# Minibinder variants against molybdopterin synthase

The target was the bacterial molybdopterin synthase catalytic subunit.

Target sequence: MATVGMDFCELTTGPINVNLVARRVVPPECGATVTLDGYARRFTKVKTTGEIRETLYLEYEAYEGMALKEMRKLIDAAHSKFEISNIGIVHRTGKLEIGETSVVISVAAPHRKDAFAACEWLIKELKQTVPIWKKEVYADGEAWSEGEAAS

Starting binder sequence: DVERIIAERAVEYNVDFNDPRAMHAFKYFVRNFLRKNGGDPDSVEASYRDGYLTVRFTHMGRPITLIIPV

Backbone model:
């Protein structure tokens, strides 16, 4: 099975090769690829209090079978909503250091407008629907994100 | 249709709902789905017994109970 120019979604415990994800979605007929590289940030502003907390590292957990099925459903839905060619989604699980990529979404499309729109929709939906949990370990404590809405 | 989609997902996942991790992941899906669709994510309760998954929640102000063969 050729992986170039196809949809795919994966969970991995190792580092994500962002460029490889982008290359795997590009068929010859596409004119644009949009790639989101989501990575761990050192400082987080707590929205309810405005407090700035220093993140030491992240830890992601997923129920793999459910997460993969939900990611596939998002890919299928995006094809229905947007004029796009291929989508790749890779999410990392386990421990991440600051600056390491936790999620990559790449969208290849004939036209850039559609690639941008689909990529933004996909990351928003992924954070809202896919059962992947993030534990943020701060300099002064830790907390799991549960039911987190994108903002 | 909220009820139909929740029931379809429960079957599609093909997991052992005696496993607390599977139950937790399923409830996570239900809460997030309700949040987007006029339901109360804090109202979600689920249990499994003898091949049946029972899911309770409030949607549009009404209590709903689903009994799903899984």
């Amino acid at each position: 099975m050729a992986t170039v120019g196809m949809d795919f979604c994966e969970l991995t415990t190792g580092p994500i090769n962002v460029n490889l994800v982008a290359r795997r979605v590009v068929p010859p007929e596409c004119g644009a690829t949009v790639t989101l590289d989501g990575y761990a940030r050192r400082f987080t502003k707590v929205k309810t209090t405005g407090e700035i907390r220093e993140t030491l590292y992240l830890e992601y957990e997923a129920y793999e079978g459910m997460a993969l099925k939900e990611m596939r459903k998002l890919i299928d839905a995006a094809h229905s909503k947007f004029e796009i060619s291929n989508i790749g989604i890779v999410h990392r699980t386990g421990k991440l250091e600051i600056g390491e990529t936790s999620v990559v979404i790449s969208v290849a499309a004939p036209h850039r407008k559609d690639a941008f729109a689909a990529c933004e929709w996909l990351i928003k939906e992924l954070k809202q629907t896919v059962p992947i949990w993030k534990k943020e370990v701060y300099a002064d404590g830790e907390a799991w994100s549960e039911g987190e809405a994108a903002s | 249709d909220v009820e139909r989609i929740i029931a379809e997902r429960a079957v599609e996942y093909n997991v052992d709902f005696n496993d607390p991790r599977a139950m937790h992941a399923f409830k996570y899906f239900v809460r997030n789905f309700l949040r987007k669709n006029g339901g109360d994510p804090d109202s979600v309760e689920a249990s499994y017994r003898d091949g049946y998954l029972t899911v309770r929640f409030t949607h549009m102000g009404r209590p709903i109970t689903l009994i799903i063969p899984v």

All structures and binding effects described here were computed, not measured.

## 1. D19->Y

Binder D19, in a loop, only grazed target Y63. Its replacement with tyrosine was predicted to impair binding severely. The variant could not be placed reliably on the target, and so slight an original contact did not explain why. The starting design remained the current lead.

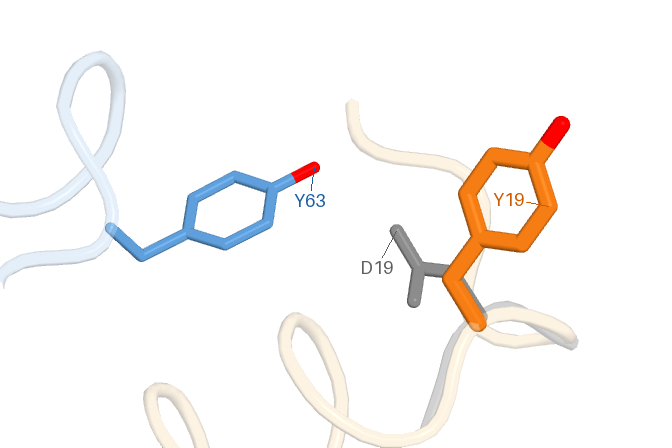
D19->Y beside target Y63, with the old side chain in gray, the new one in orange and the target residue in blue. In every panel, a dashed line is a polar contact in that particular model; the text goes by what most predictions agree on, which may be fewer bonds.

## 2. R9->W

In the binder's first helix, R9 formed a salt bridge with target E70 but lay against the like-charged K73. Tryptophan here was computed to be strongly favorable, and the variant became the current lead.

W9 rested on target M66, and the binder shifted, bringing its R21 from target Y63 to W133 and its Y28 against target Q128 and T129. Nonpolar packing and relief of charge repulsion may have helped, though neither could be separated from the shift.

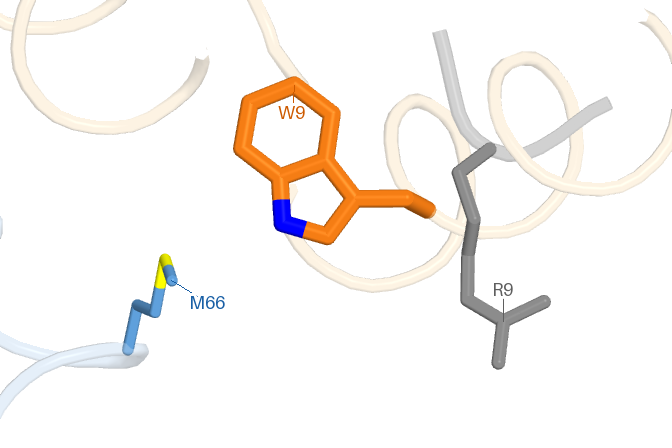
R9->W near target M66, with the old binder laid onto the new pose.

## 3. W9->R, Y28->V and N32->L

Binder W9 touched target M66. In the binder's second helix, Y28 lay along target Q128 through P131 and hydrogen-bonded to the I132 backbone, while binder N32 bonded to the backbone of target T129. Together, the three edits were predicted to improve binding greatly, and all were carried forward.

The pose shifted again, and R9 recovered its salt bridge to target E70. V28 met target P131, W133 and E146, and L32 met target Q128, T129 and E146. With position 9 restored, the gain over the start belonged to V28 and L32 as a pair, perhaps because these aliphatic side chains let the helix fit the surface more closely.

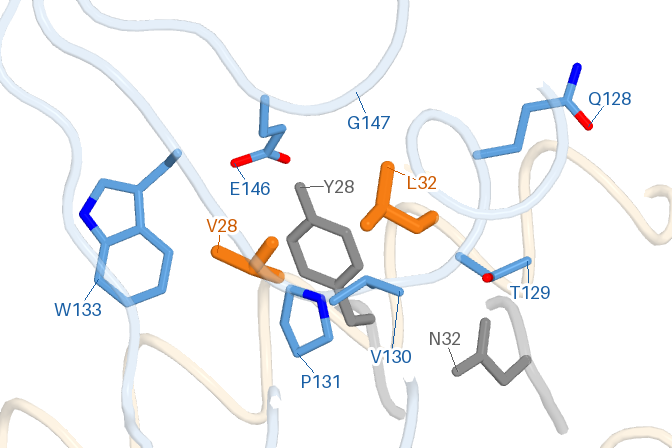
Y28->V and N32->L among target Q128, T129, P131, W133 and E146.

## 4. R9->Y

Binder R9 again lay against target E70 and K73, pairing its charge with E70. Tyrosine was computed to be highly unfavorable and was not kept. Y9 reached target M66 and E70 but gave up the salt bridge. Tryptophan had also lost that bridge and fared well, so the effect probably depended on ring shape or on the binder's residues at 28 and 32.

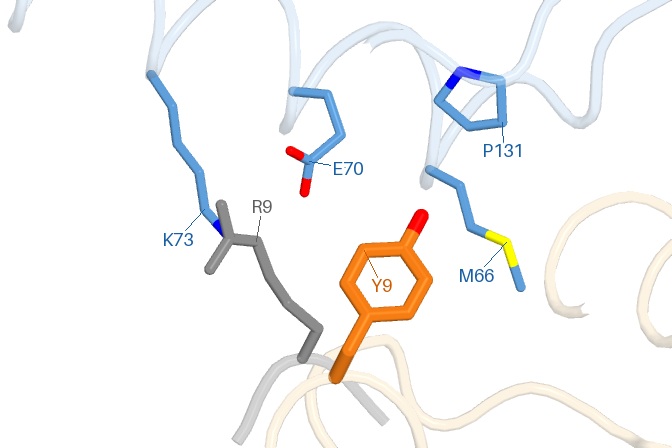
R9->Y with target M66, E70, K73 and P131.

## 5. A22->M

A22, in the binder's second helix, sat against target Y63. Lengthening it to methionine was predicted to impair binding, so alanine stayed. M22 still touched Y63, but binder R21 and A25 lost that ring, and binder Y13 lost a backbone hydrogen bond with target K69. The longer side chain may have held its neighbors away.

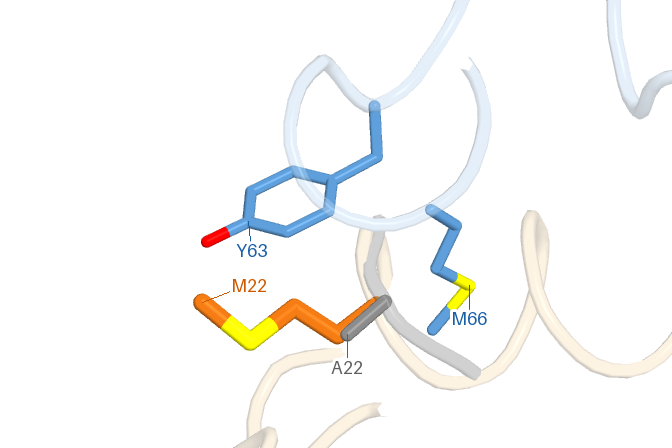
A22->M beside target Y63 and M66.

## 6. F29->M

From the second helix, binder F29 contacted target E70 and P131. Methionine was computed to be roughly neutral, and the current lead stood. M29 retained only P131, and binder K36 parted from target T129. A flexible hydrophobic chain over the proline apparently served about as well as the ring.

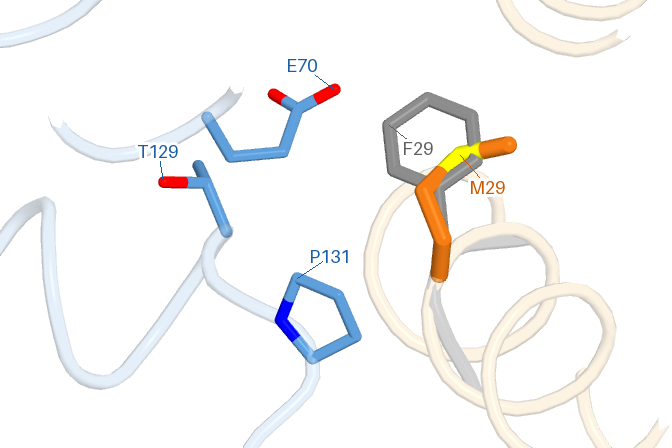
F29->M near target E70, T129 and P131.

## 7. L32->F

Binder L32 nestled against target Q128, T129 and E146. Enlarging it to phenylalanine was computed to be unfavorable, and leucine was retained. F32 added contacts with target V130, P131 and G147 while losing E146. Touching more residues brought no benefit, suggesting that leucine's shape suited the site better than a broad, flat ring.

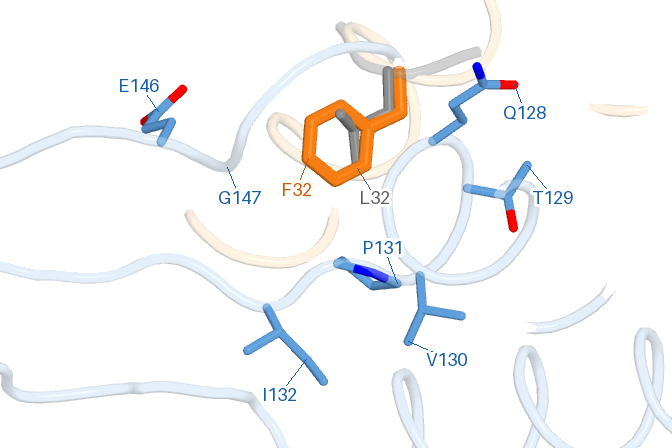
L32->F against target Q128 through I132, E146 and G147.

## 8. E12->M, A22->Q and L32->I

In the first helix, binder E12 made a salt bridge with target K73 and a backbone hydrogen bond with K69. Binder A22 touched target Y63, and binder L32 touched target Q128, T129 and E146. The combination was predicted to impair binding sharply and was dropped. No dependable pose emerged. The lost charge, extra bulk at 22 or beta-branching within the helix at 32 could each have contributed.

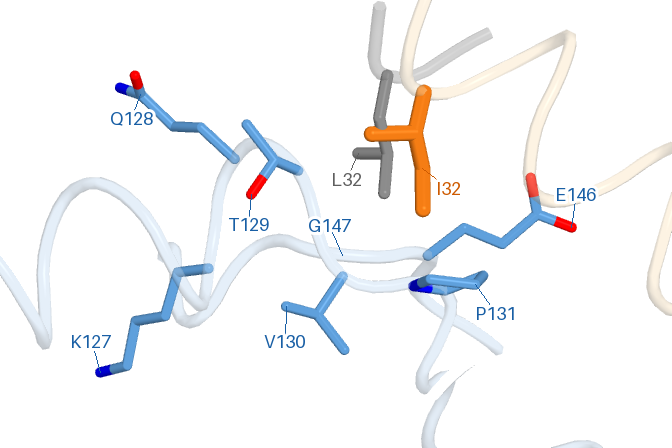
L32->I with target K127 through P131, E146 and G147.

## 9. F26->Y

Binder F26, in the second helix, leaned on target M66. Tyrosine was predicted to leave binding essentially unchanged and was not adopted. Y26 kept the same contact, so the ring probably did the packing while the added hydroxyl was merely tolerated.

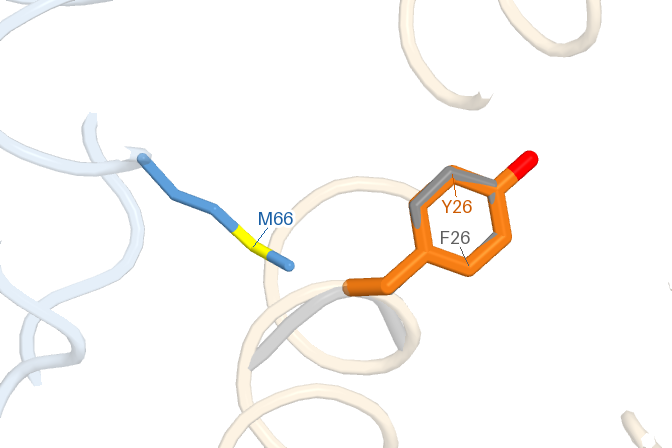
F26->Y beside target M66.

## 10. A25->L

The methyl group of binder A25, in the second helix, sat among target Y63, M66 and W133. Leucine was computed to be strongly unfavorable, leaving the current lead in place.

L25 additionally reached target A62, and binder R21 gained a salt bridge with target E61. However, binder Y13 lost its backbone bond with target K69, and binder F29 left target E70. The larger residue may have acted as a wedge at a closely fitted spot.

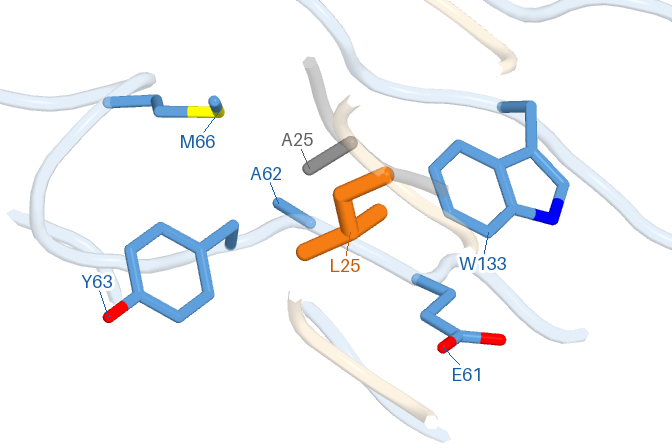
A25->L among target E61, A62, Y63, M66 and W133.

## 11. D19->L, R31->N and L32->Q

Binder D19 brushed target Y63. On the binder's second helix, R31 formed a salt bridge with target E146, and L32 contacted target Q128, T129 and E146. These edits were predicted to impair binding greatly, and none was kept.

L19 remained peripheral, and N31 scarcely reached E146. Q32 hydrogen-bonded to the backbone of target K127 and V130, but binder V28 and K36 lost contact with target E146 and T129, respectively. The new bonds may not have repaid the lost salt bridge and packing. Removing D19, as in the first variant, could also have mattered.

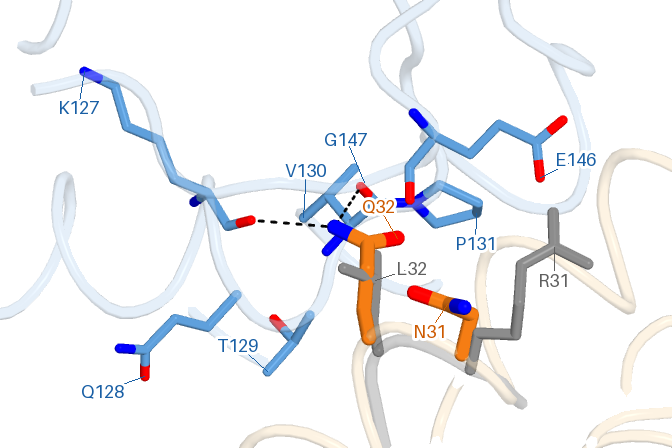
L32->Q and R31->N near target K127, Q128, V130, E146 and G147.

## 12. Y13->K

Y13, in the binder's first helix, lay across target M66, K69 and E70, with a hydrogen bond to E70 and a backbone one to K69. Lysine was computed to be very unfavorable and was discarded. The complex had no reliable arrangement. Although lysine could in principle pair with E70, it probably could not replace the ring's packing, and it brought positive charge toward K69.

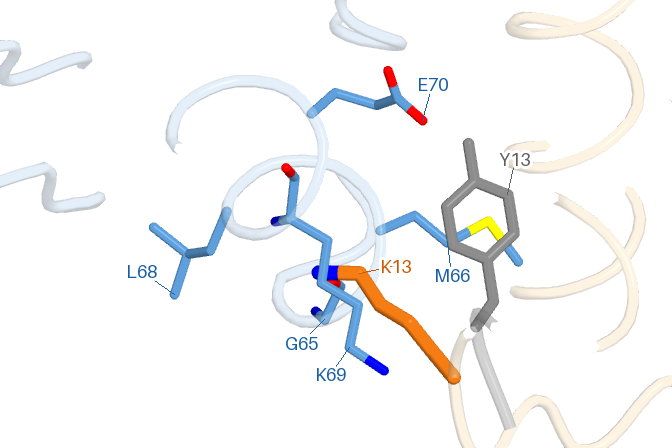
Y13->K near target M66, K69 and E70, with the variant laid onto the earlier design's pose.

## 13. F29->K, L32->N and K36->Q

Along the binder's second helix, F29 covered target E70 and P131, while L32 and K36 both touched target Q128 and T129. L32 also reached target E146, and K36 formed a salt bridge with target E125. The edits were predicted to impair binding heavily and were set aside. The binder's placement became uncertain, plausibly because two hydrophobic side chains and a charge pair vanished at once.

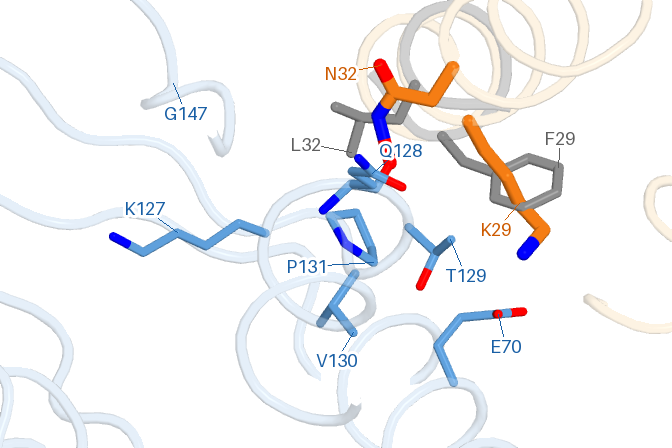
L32->N and F29->K with target E70, Q128, T129 and P131.

## 14. R21->F

Binder R21, early in the second helix, contacted only target Y63. Phenylalanine was predicted to improve binding, and this variant became the current lead.

F21 spread across target E61, A62, Y63 and W133. Binder K36 gained a hydrogen bond to target Q128, while binder E12 and Y13 lost their backbone bonds with target K69. A ring likely suited this aromatic patch better than a charged chain did, and the K69 bonds appeared dispensable.

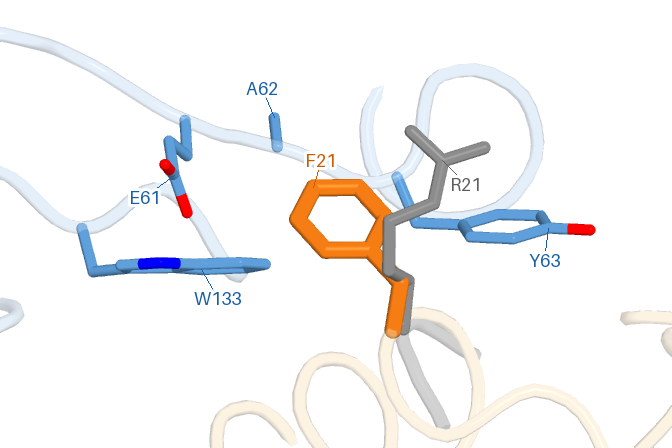
R21->F against target E61, A62, Y63 and W133.

## 15. A22->W

Binder A22, now next to F21, still rested on target Y63. Tryptophan was computed to be severely unfavorable, and the current lead was unchanged. No trustworthy pose was obtained. Together with the methionine result, this suggested little spare room against Y63.

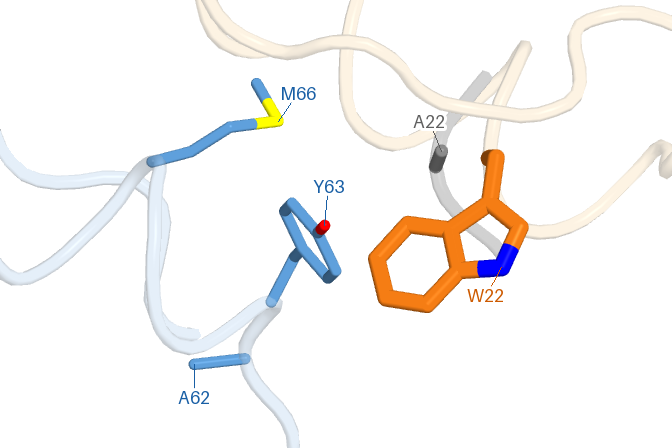
A22->W near target A62, Y63 and M66.

## 16. V15->Y

V15, in the loop between the binder's helices, touched target Y63 and M66. Tyrosine was predicted to impair binding by a wide margin, so valine stayed. Y15 touched the same residues, and the contacts offered no explanation, though the loop may have accommodated the larger side chain poorly.

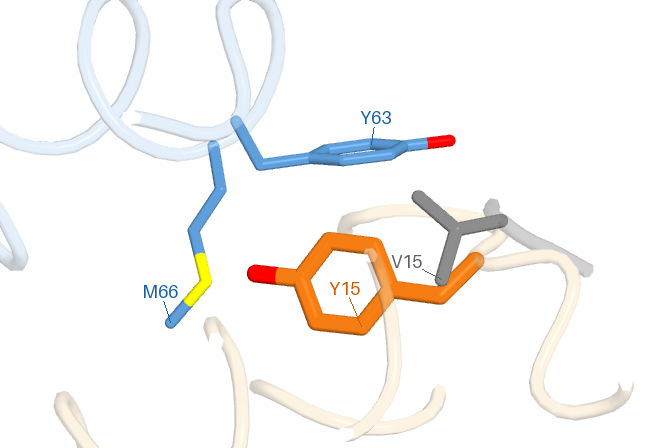
V15->Y beside target Y63 and M66.

## 17. Y13->F, H24->M and K36->R

Binder Y13 lay on target M66, K69 and E70 and hydrogen-bonded to E70. In the second helix, binder H24 touched target W133, and binder K36 engaged target E125, Q128 and T129. The set was computed to be strongly unfavorable and was not carried forward.

M24 and R36 preserved their predecessors' contacts, and the backbone bonds with target K69 returned. F13, lacking a hydroxyl, lost the hydrogen bond to target E70, and binder R9 no longer packed against that glutamate. A looser hold on E70 was a plausible cause, but no edit was tested alone.

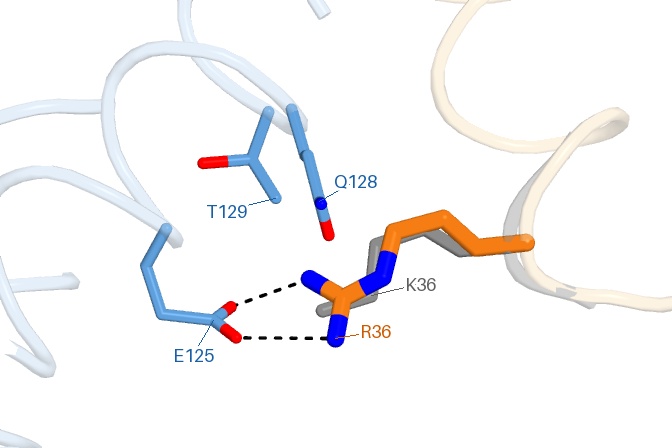
K36->R with target E125, Q128 and T129.

## The final design

The best design overall was variant 14, which differed from the start by R21->F, Y28->V and N32->L. These edits together were predicted to improve binding greatly, and the interface was modelled with confidence.

Final binder sequence: DVERIIAERAVEYNVDFNDPFAMHAFKVFVRLFLRKNGGDPDSVEASYRDGYLTVRFTHMGRPITLIIPV

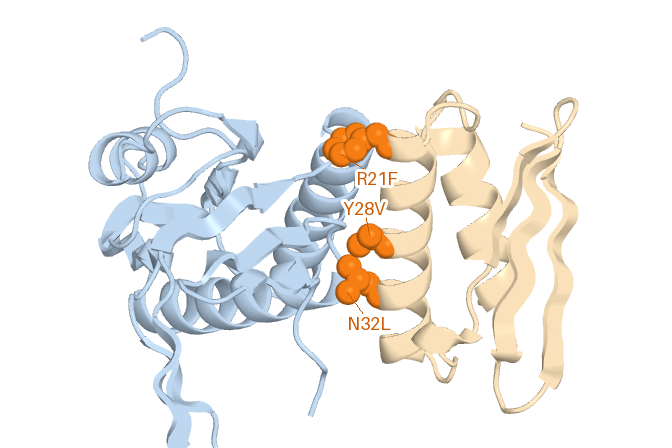
The final complex, with the target in pale blue, the binder in pale orange and the side chains that differ from the start as orange spheres.

## What this target wants from a binder

The predictions favored a largely hydrophobic second helix with closely matched side-chain sizes. Binder F21 covered target Y63 and W133, alongside small alanines at binder positions 22 and 25. The binder's aliphatic V28 and L32 together covered target Q128, T129, P131 and E146. Binder position 26 accepted phenylalanine or tyrosine, and position 29 accepted phenylalanine or methionine.

Beside that helix, the predictions favored binder Y13 across target M66, K69 and E70, and a compact binder V15 against target Y63 and M66. Salt bridges joined binder R9, E12, R31 and K36 to target E70, K73, E146 and E125, respectively. Of these, only R9 was edited alone, with mixed results.

The computed outcomes argued against added bulk at binder positions 15, 22 and 25, phenylalanine at 32, lysine at 13, and tyrosine at 9 or 19. Polar residues at 29 and 32 also fared poorly, though only in combination with other edits. Extra contacts alone did not ensure better predicted binding.